The surface this antibody covers runs from the end of one helix, across a short loop and along the next helix, and takes in part of another helix farther down the chain. It mixes hydrophobic side chains with polar and charged ones. It belongs to a Cro/C1-type helix-turn-helix DNA-binding domain-containing protein from Sphingomonas, and the sequence shown may be only one domain of that protein.

Target: MTAPLRPLPRLKQLAREINVTVPTLARVIGRSETYFRKRWNADTYLLDLPGEEIETLARFFGVPASELGG

Starting antibody Fv: VH: QVQLVESGGGLVKPGGSLRLSCAASGFTISDALMNWVRQAPGKGLEWVGRIKINTGSPTTDHAAPVKGRFAISRDDSENTLYLQMNSLKTEDTAVYYCTTKDNRYGGSAFLAFDVWGQGTMVTVSS VL: DIQMTQSPSSLSASVGDRVTITCRAGQSIFDLLNWYQQKPGKAPKLLIYAADDLESGVPSRFSGSGSGTDFTLTISSLQREDFATYYCQQGVYLPSFGGGTKVEIK

Computed backbone of the complex, before any changes:
């Protein structure tokens, strides 16, 4: 059995490992800080972003998009 | 007041080894993304590697010219970063800096470096 | 590894001149480009982060612009203390620096 996917906690772990936060990540996906912070602060394990933005974050962190729910 | 102090530089022959230290004060080194940057005499800045923030076994990244020869570690109880340099070459001759972003005030890092040590000189020659 | 191409490699200028330094990234780094000043025998000093944001304590004569791959550092009226070498840097991927621009007194 495969463990449940938790893209938002995974994103937060990756961000902490290289000390980046909402302002940097919003810039990486080309969205406002308000837009990205709403997803960052959501009470869910899911990452509610379009697939294109998930792929951009995955490329930024050097991980497969599947780790972020893509 | 945050401070980084490098030490351990000196003369070493090609093929030799040397370990540099970077003592941190004013912040907890395990909470920071720590980097090594070097500068050959009269040349530009060159990133060498980093150790990531991690609660388990932290991972490292290295620049291609030093990969497999240099290793980065830290001692959290001594609040000290290390650069182990093996199989040294004359082109490794440089001032070595440790550097990071000051994170005490919760500001965004923007992948920049605003805290630097004074540097320690490594000379690799016969 | 992202190549950062900085121009010019050196320039001569007088106090009061407007100085422009450019940096080109080999692929998009968004607006996440940082600028440093380095004086001989000293560690680099962060001047500008995220393309156009001034670090605390940096004089307002320094400004930055650009996004994507093309970036500019401008010193609007050069002062004696501004004669130094300037570096651009990205950390979007494994960090890398431009080759530097030495600003010398004319």

All structures and binding changes described here are computed, and none is confirmed by measurement. Numbering is sequential along each chain and follows no antibody scheme. Binder residues carry the prefix VH or VL, and unprefixed residues belong to the target. Each mutant is made from the working design, the best so far, and compared with it.

At the outset, the VH loops lie over the stretch from R16 to V20 and reach toward P23, R27 and F60. VL touches T24, V28, T56 and F60, while VL D31 and VL D53 form salt bridges with R27.

The mutant VH I53→N, in CDR-H2, is predicted to underperform the working design. The isoleucine packs against R16, E17 and N19, and its backbone hydrogen-bonds to that of E17. With asparagine, the antibody cannot be placed on the target with confidence, so there are no new contacts to interpret. A nonpolar side chain may help seat this loop even among polar neighbors. Isoleucine stays.

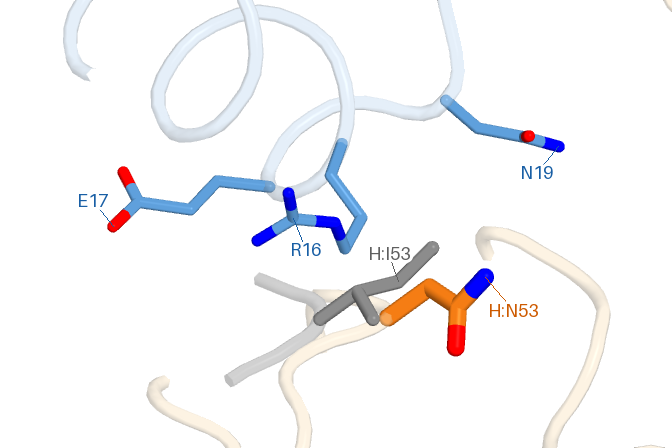
VH I53→N beside R16, E17 and N19, with the old side chain in gray, the new one in orange and the target's residues in blue. The close-ups each come from a single predicted structure, whose polar contacts are dashed; the description keeps to bonds found in a majority of the models.

The predicted grip of the VL L32→I mutant is much tighter than before. This CDR-L1 side chain trades contact with T24 for contact with V28, and VL Q27 gains a hydrogen bond to R59. Isoleucine is the same size as leucine but branches nearer the backbone, a shape that plausibly suits the hydrophobic V28 and settles the surrounding loop. This mutant becomes the working design.

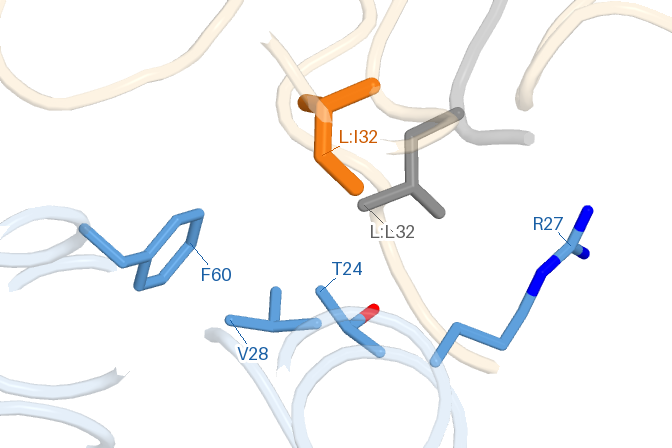
VL L32→I with the target's T24, R27, V28 and F60.

The binder is next altered by VH N103→Q + VL S28→A + VL F30→L, and its modelled grip loosens sharply. VH Q103 in CDR-H3 still hydrogen-bonds to N19, and VL A28 in CDR-L1 keeps a backbone hydrogen bond to R59. VL F30 spans V28, T56, R59 and F60, whereas leucine reaches only V28 and T56, and VL I32 also loses V28. The missing ring is a reasonable suspect, but the mutations arrive together and none can be blamed alone. All are discarded.

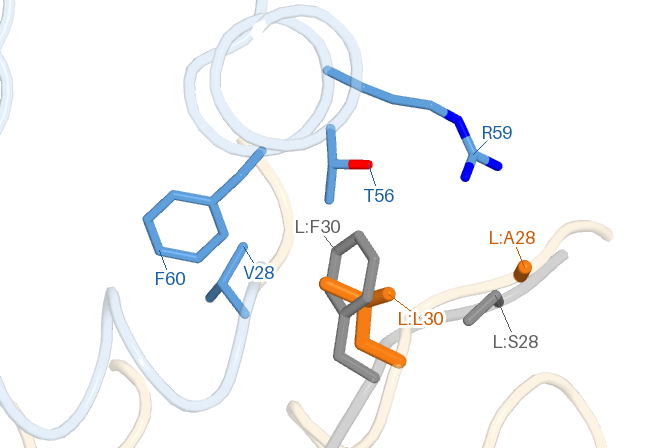
VL F30→L and VL S28→A with the target's V28, T56, R59 and F60.

For VL V92→F, in CDR-L3, we would expect binding to be far weaker than the working design's. Valine touches F60 alone, and phenylalanine adds T56 and R59. Meanwhile R59 loses its hydrogen bonds to VL Q27 and the VL S28 backbone, along with its contact with VL F30. In this setting the ring may compete with CDR-L1 for room, although the contacts do not establish the cause. The working design is unchanged.

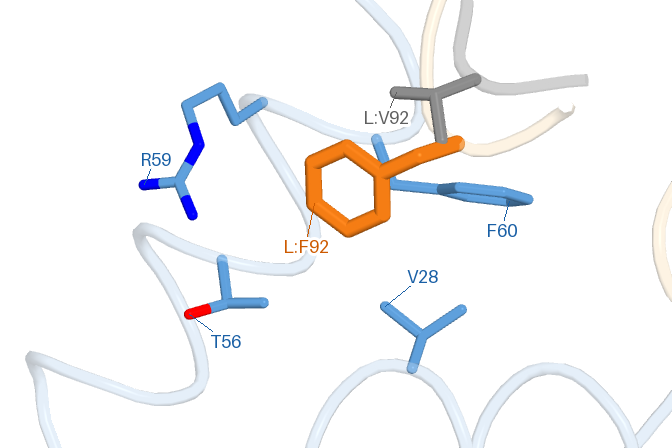
VL V92→F with the target's V28, T56, R59 and F60.

The mutant VH S108→D, in CDR-H3, is predicted to roughly match the working design. Serine touches only P23. Aspartate lies against V20, T21, P23 and T24, hydrogen-bonding to the backbones of both threonines and to the T24 side chain. This is the start of a helix, where exposed backbone NH groups welcome a carboxylate. Nearby, VH A109 engages N19 and VH F110 meets P23. However, VL Q27, VL S28 and VL F30 all let go of R59, so gains and losses may cancel. The mutation is not adopted here.

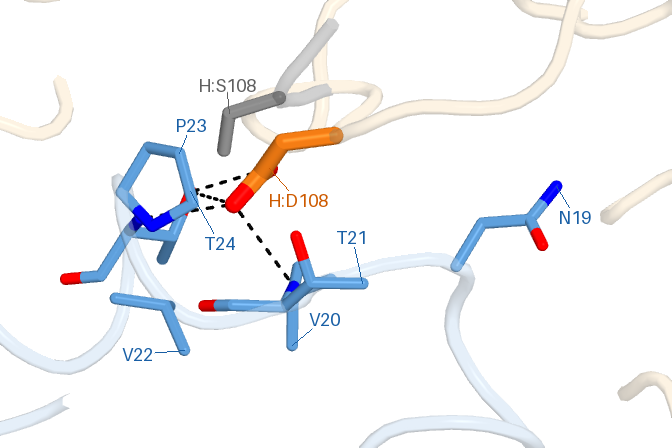
VH S108→D beside the target's N19 to T24.

The computed grip of VL F30→V is far looser than before. The phenylalanine covers V28, T56, R59 and F60, and with valine no reliable binding geometry emerges. A short, branched side chain presumably cannot span this patch, which agrees with the reduced reach of leucine. Phenylalanine is retained.

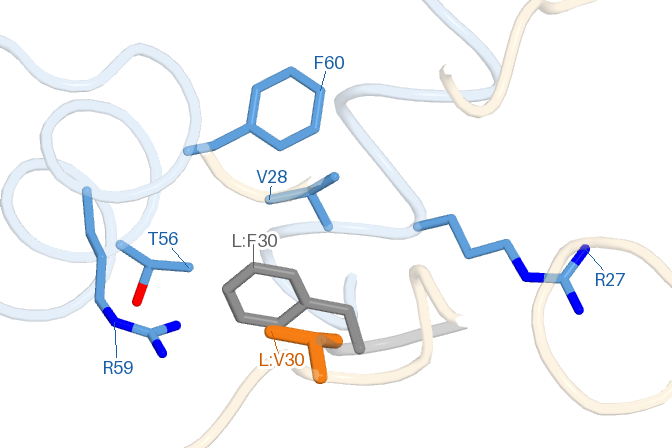
VL F30→V with the target's R27, V28, T56, R59 and F60.

Altering the binder by VH L111→T greatly loosens its predicted hold. This CDR-H3 leucine rests on I18, V20 and F60, a hydrophobic cluster drawn from distant parts of the target's sequence. Threonine only grazes V20, and a new contact between VH N54 and E17 does not make up the difference. The smaller, more polar side chain probably leaves the cluster poorly covered, and leucine stays.

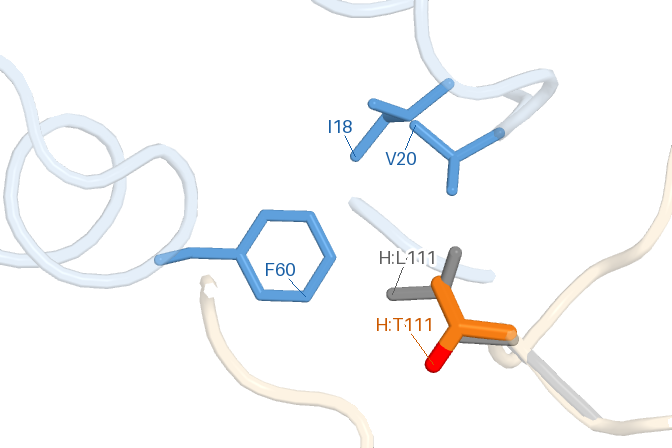
VH L111→T with the target's I18, V20 and F60.

For VH I53→L + VH S108→D + VL V92→F, we would expect stronger binding than the working design's. VH L53 preserves the contacts with E17 and N19, including the backbone hydrogen bond. VH D108 caps the helix as before and now also bonds to the T21 side chain, while VH F110 gains P23 and a backbone hydrogen bond to T24. VL F92 spreads over V28, T56, R59 and F60. Against this, VH L111 leaves I18, and VL Q27 and VL S28 lose their bonds to R59.

On their own, the aspartate is predicted to be neutral and the phenylalanine very harmful, and the leucine is never tested alone. The gain therefore belongs to the combination, perhaps because the antibody settles slightly differently and accommodates the ring. All three mutations enter the working design.

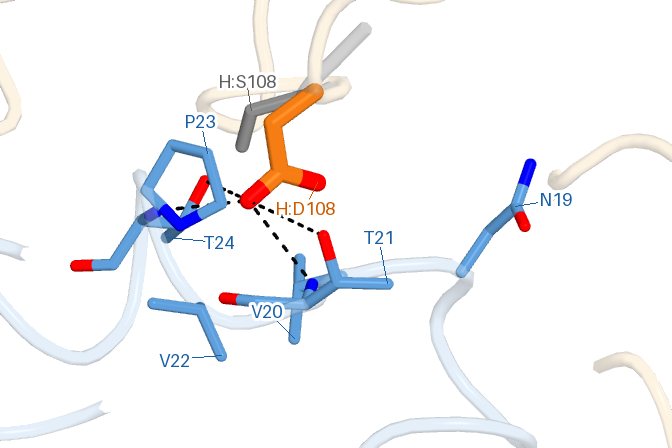
VH S108→D, one mutation of this set, beside the target's N19 to T24.

The mutant VH L33→V, in CDR-H1, underperforms the working design in the prediction. Both side chains touch I18, so the contacts offer no clear explanation. The shorter valine may simply fit less snugly. Leucine is kept.

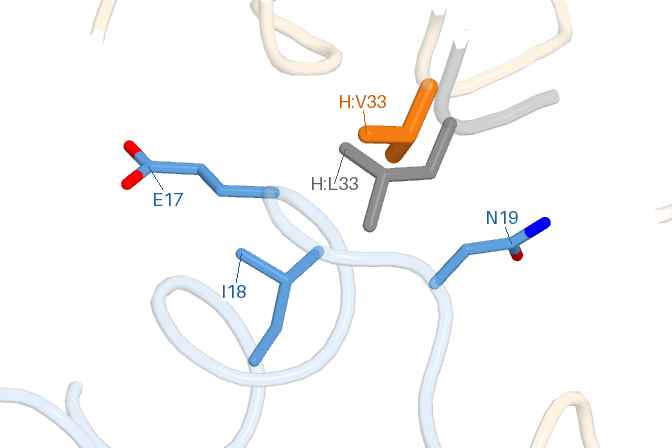
VH L33→V with the target's E17, I18 and N19.

The modelled grip of VL F30→Y is looser than before. In the working design the phenylalanine now lies on V28, I29 and T56. Tyrosine keeps V28 and T56 and adds a hydrogen bond to T56, but loses I29. That bond may not repay the cost of burying a hydroxyl and shifting the ring, and the mutation is dropped.

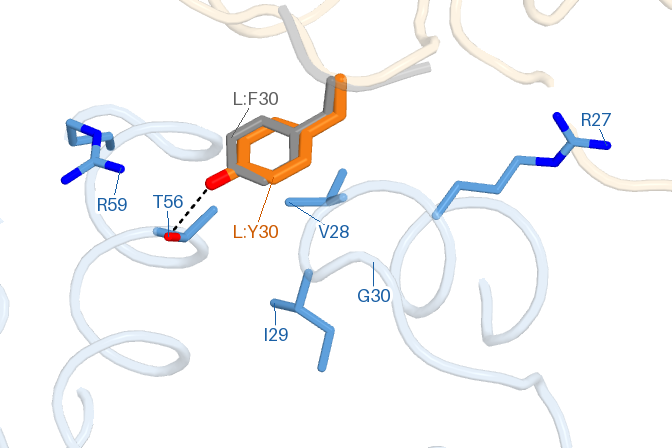
VL F30→Y with the target's R27 to G30, T56 and R59.

The binder is altered by VL G91→L, in CDR-L3, and its predicted hold loosens. Neither residue does more than brush F60. VL I32 gains R27, but VH D108 loses V20, P23 and its bond to the T21 backbone. The harm appears indirect, with the added bulk perhaps disturbing the neighboring CDR-H3. Glycine remains.

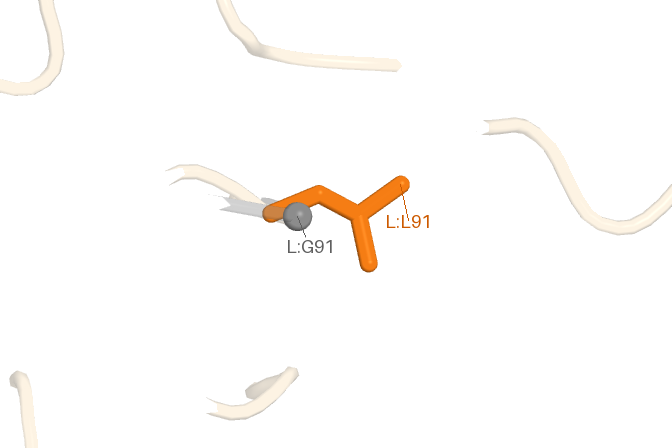
VL G91→L, with no target residue close enough to be drawn.

For VH L53→I + VH D108→S + VL F92→S, we would expect much weaker binding than the working design's. VH I53 makes the same contacts as leucine. VH S108 retains only P23 and a hydrogen bond to T24, VL S92 scarcely reaches F60, and VL I32 loses V28. Both the helix cap and the hydrophobic cover shrink, and their shares of the loss cannot be separated. The set is discarded.

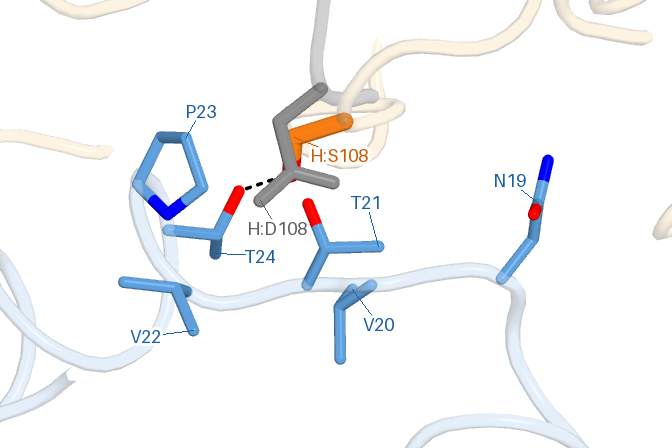
VH D108→S beside the target's N19 to T24.

The mutant VH L33→G + VH N103→S + VL A50→L is predicted to fall far short of the working design. VH G33 has no lasting contact to replace the one with I18, and VH S103 gives up the hydrogen bond to N19. In CDR-L2, VL L50 touches R27 and bonds to it through the backbone, just as alanine does. VH F110 gains I18 but leaves P23, and VH D108 loses P23 and its bond to the T24 backbone. The shortened VH side chains are plausible causes, though no mutation is isolated and none is kept.

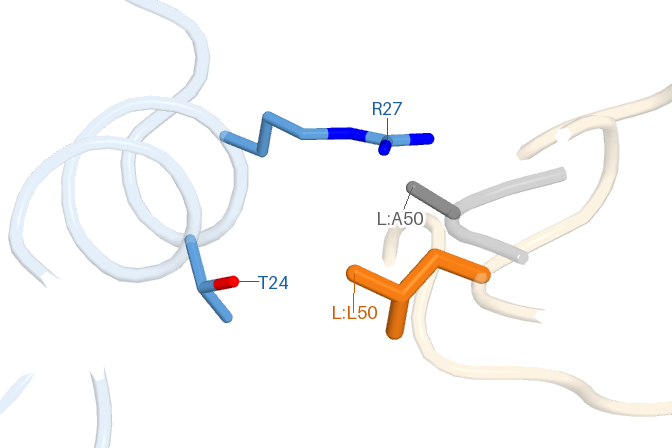
VL A50→L with the target's T24 and R27.

The predicted grip of VH A109→T is tighter than before. This CDR-H3 alanine makes only glancing contact with N19 and T24. Threonine rests against N19 and hydrogen-bonds to its backbone, and VL I32 gains contact with R27. A small side chain with a hydroxyl seems well suited to the exposed backbone of the target's loop. The mutation joins the working design.

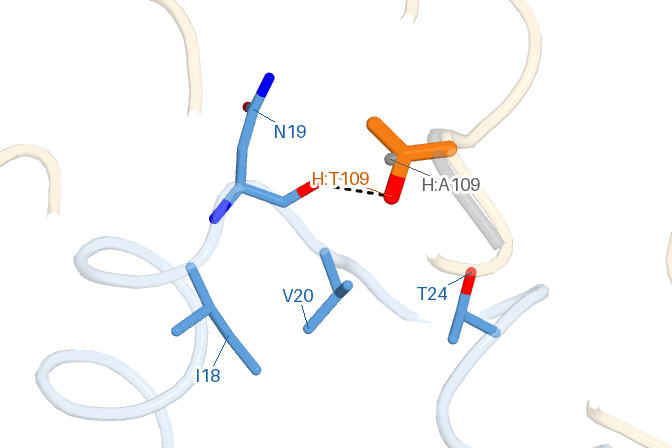
VH A109→T with the target's I18, N19, V20 and T24.

Altering the binder by VH L33→Y loosens its computed hold. Tyrosine touches I18 as leucine does, and VL A50 gains contact with R27, so the contacts do not account for the loss. Since the smaller valine also fares worse, this position may need leucine's particular size and shape. Leucine stays.

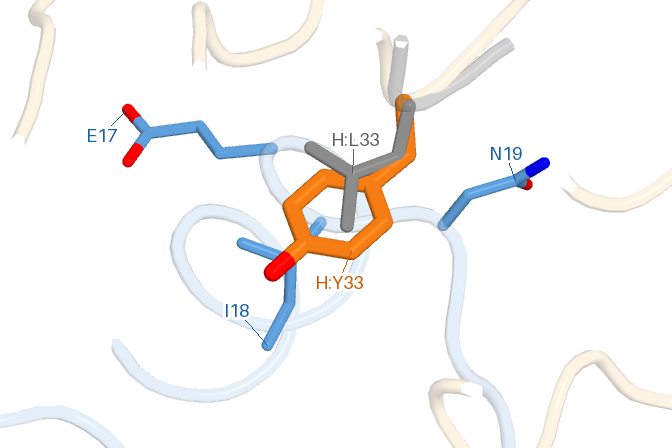
VH L33→Y with the target's E17, I18 and N19.

The best design overall carries VH I53→L + VH S108→D + VH A109→T + VL L32→I + VL V92→F. It is predicted to bind far better than the starting antibody, and its interface is modelled with confidence.

Final antibody Fv: VH: QVQLVESGGGLVKPGGSLRLSCAASGFTISDALMNWVRQAPGKGLEWVGRIKLNTGSPTTDHAAPVKGRFAISRDDSENTLYLQMNSLKTEDTAVYYCTTKDNRYGGDTFLAFDVWGQGTMVTVSS VL: DIQMTQSPSSLSASVGDRVTITCRAGQSIFDILNWYQQKPGKAPKLLIYAADDLESGVPSRFSGSGSGTDFTLTISSLQREDFATYYCQQGFYLPSFGGGTKVEIK

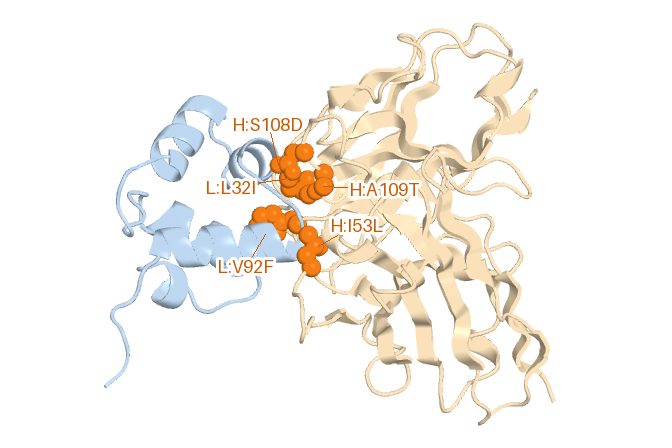
The whole final complex, with the target in pale blue, the binder in pale orange and the side chains that differ from the start as orange spheres.

The predictions favor a binder that covers this target's hydrophobic patches with closely fitted side chains. That means leucine at VH 111 over V20 and F60, leucine at VH 33 against I18, and isoleucine at VL 32 and phenylalanine at VL 30 around V28. Phenylalanine at VL 92 extends the cover to T56, R59 and F60, but it is favored only in the company of VH L53 and VH D108.

Along the polar stretch, the predictions favor a nonpolar VH 53 beside E17, a threonine at VH 109 bonding to the N19 backbone and, within that same combination, an aspartate at VH 108 capping the helix at T21 and T24. The best design also keeps VH N103 on N19, VH F110 on P23, T24 and R27, and salt bridges to R27 from VL D31, VL D52 and VL D53, although none of these is tested alone.

The changes to avoid are smaller or more polar side chains at VL 30 and VH 111, asparagine at VH 53, either shrinking or enlarging VH 33, and bulk at VL 91. An added contact or hydrogen bond is no guarantee of better predicted binding, because its worth depends on what the neighboring loops give up.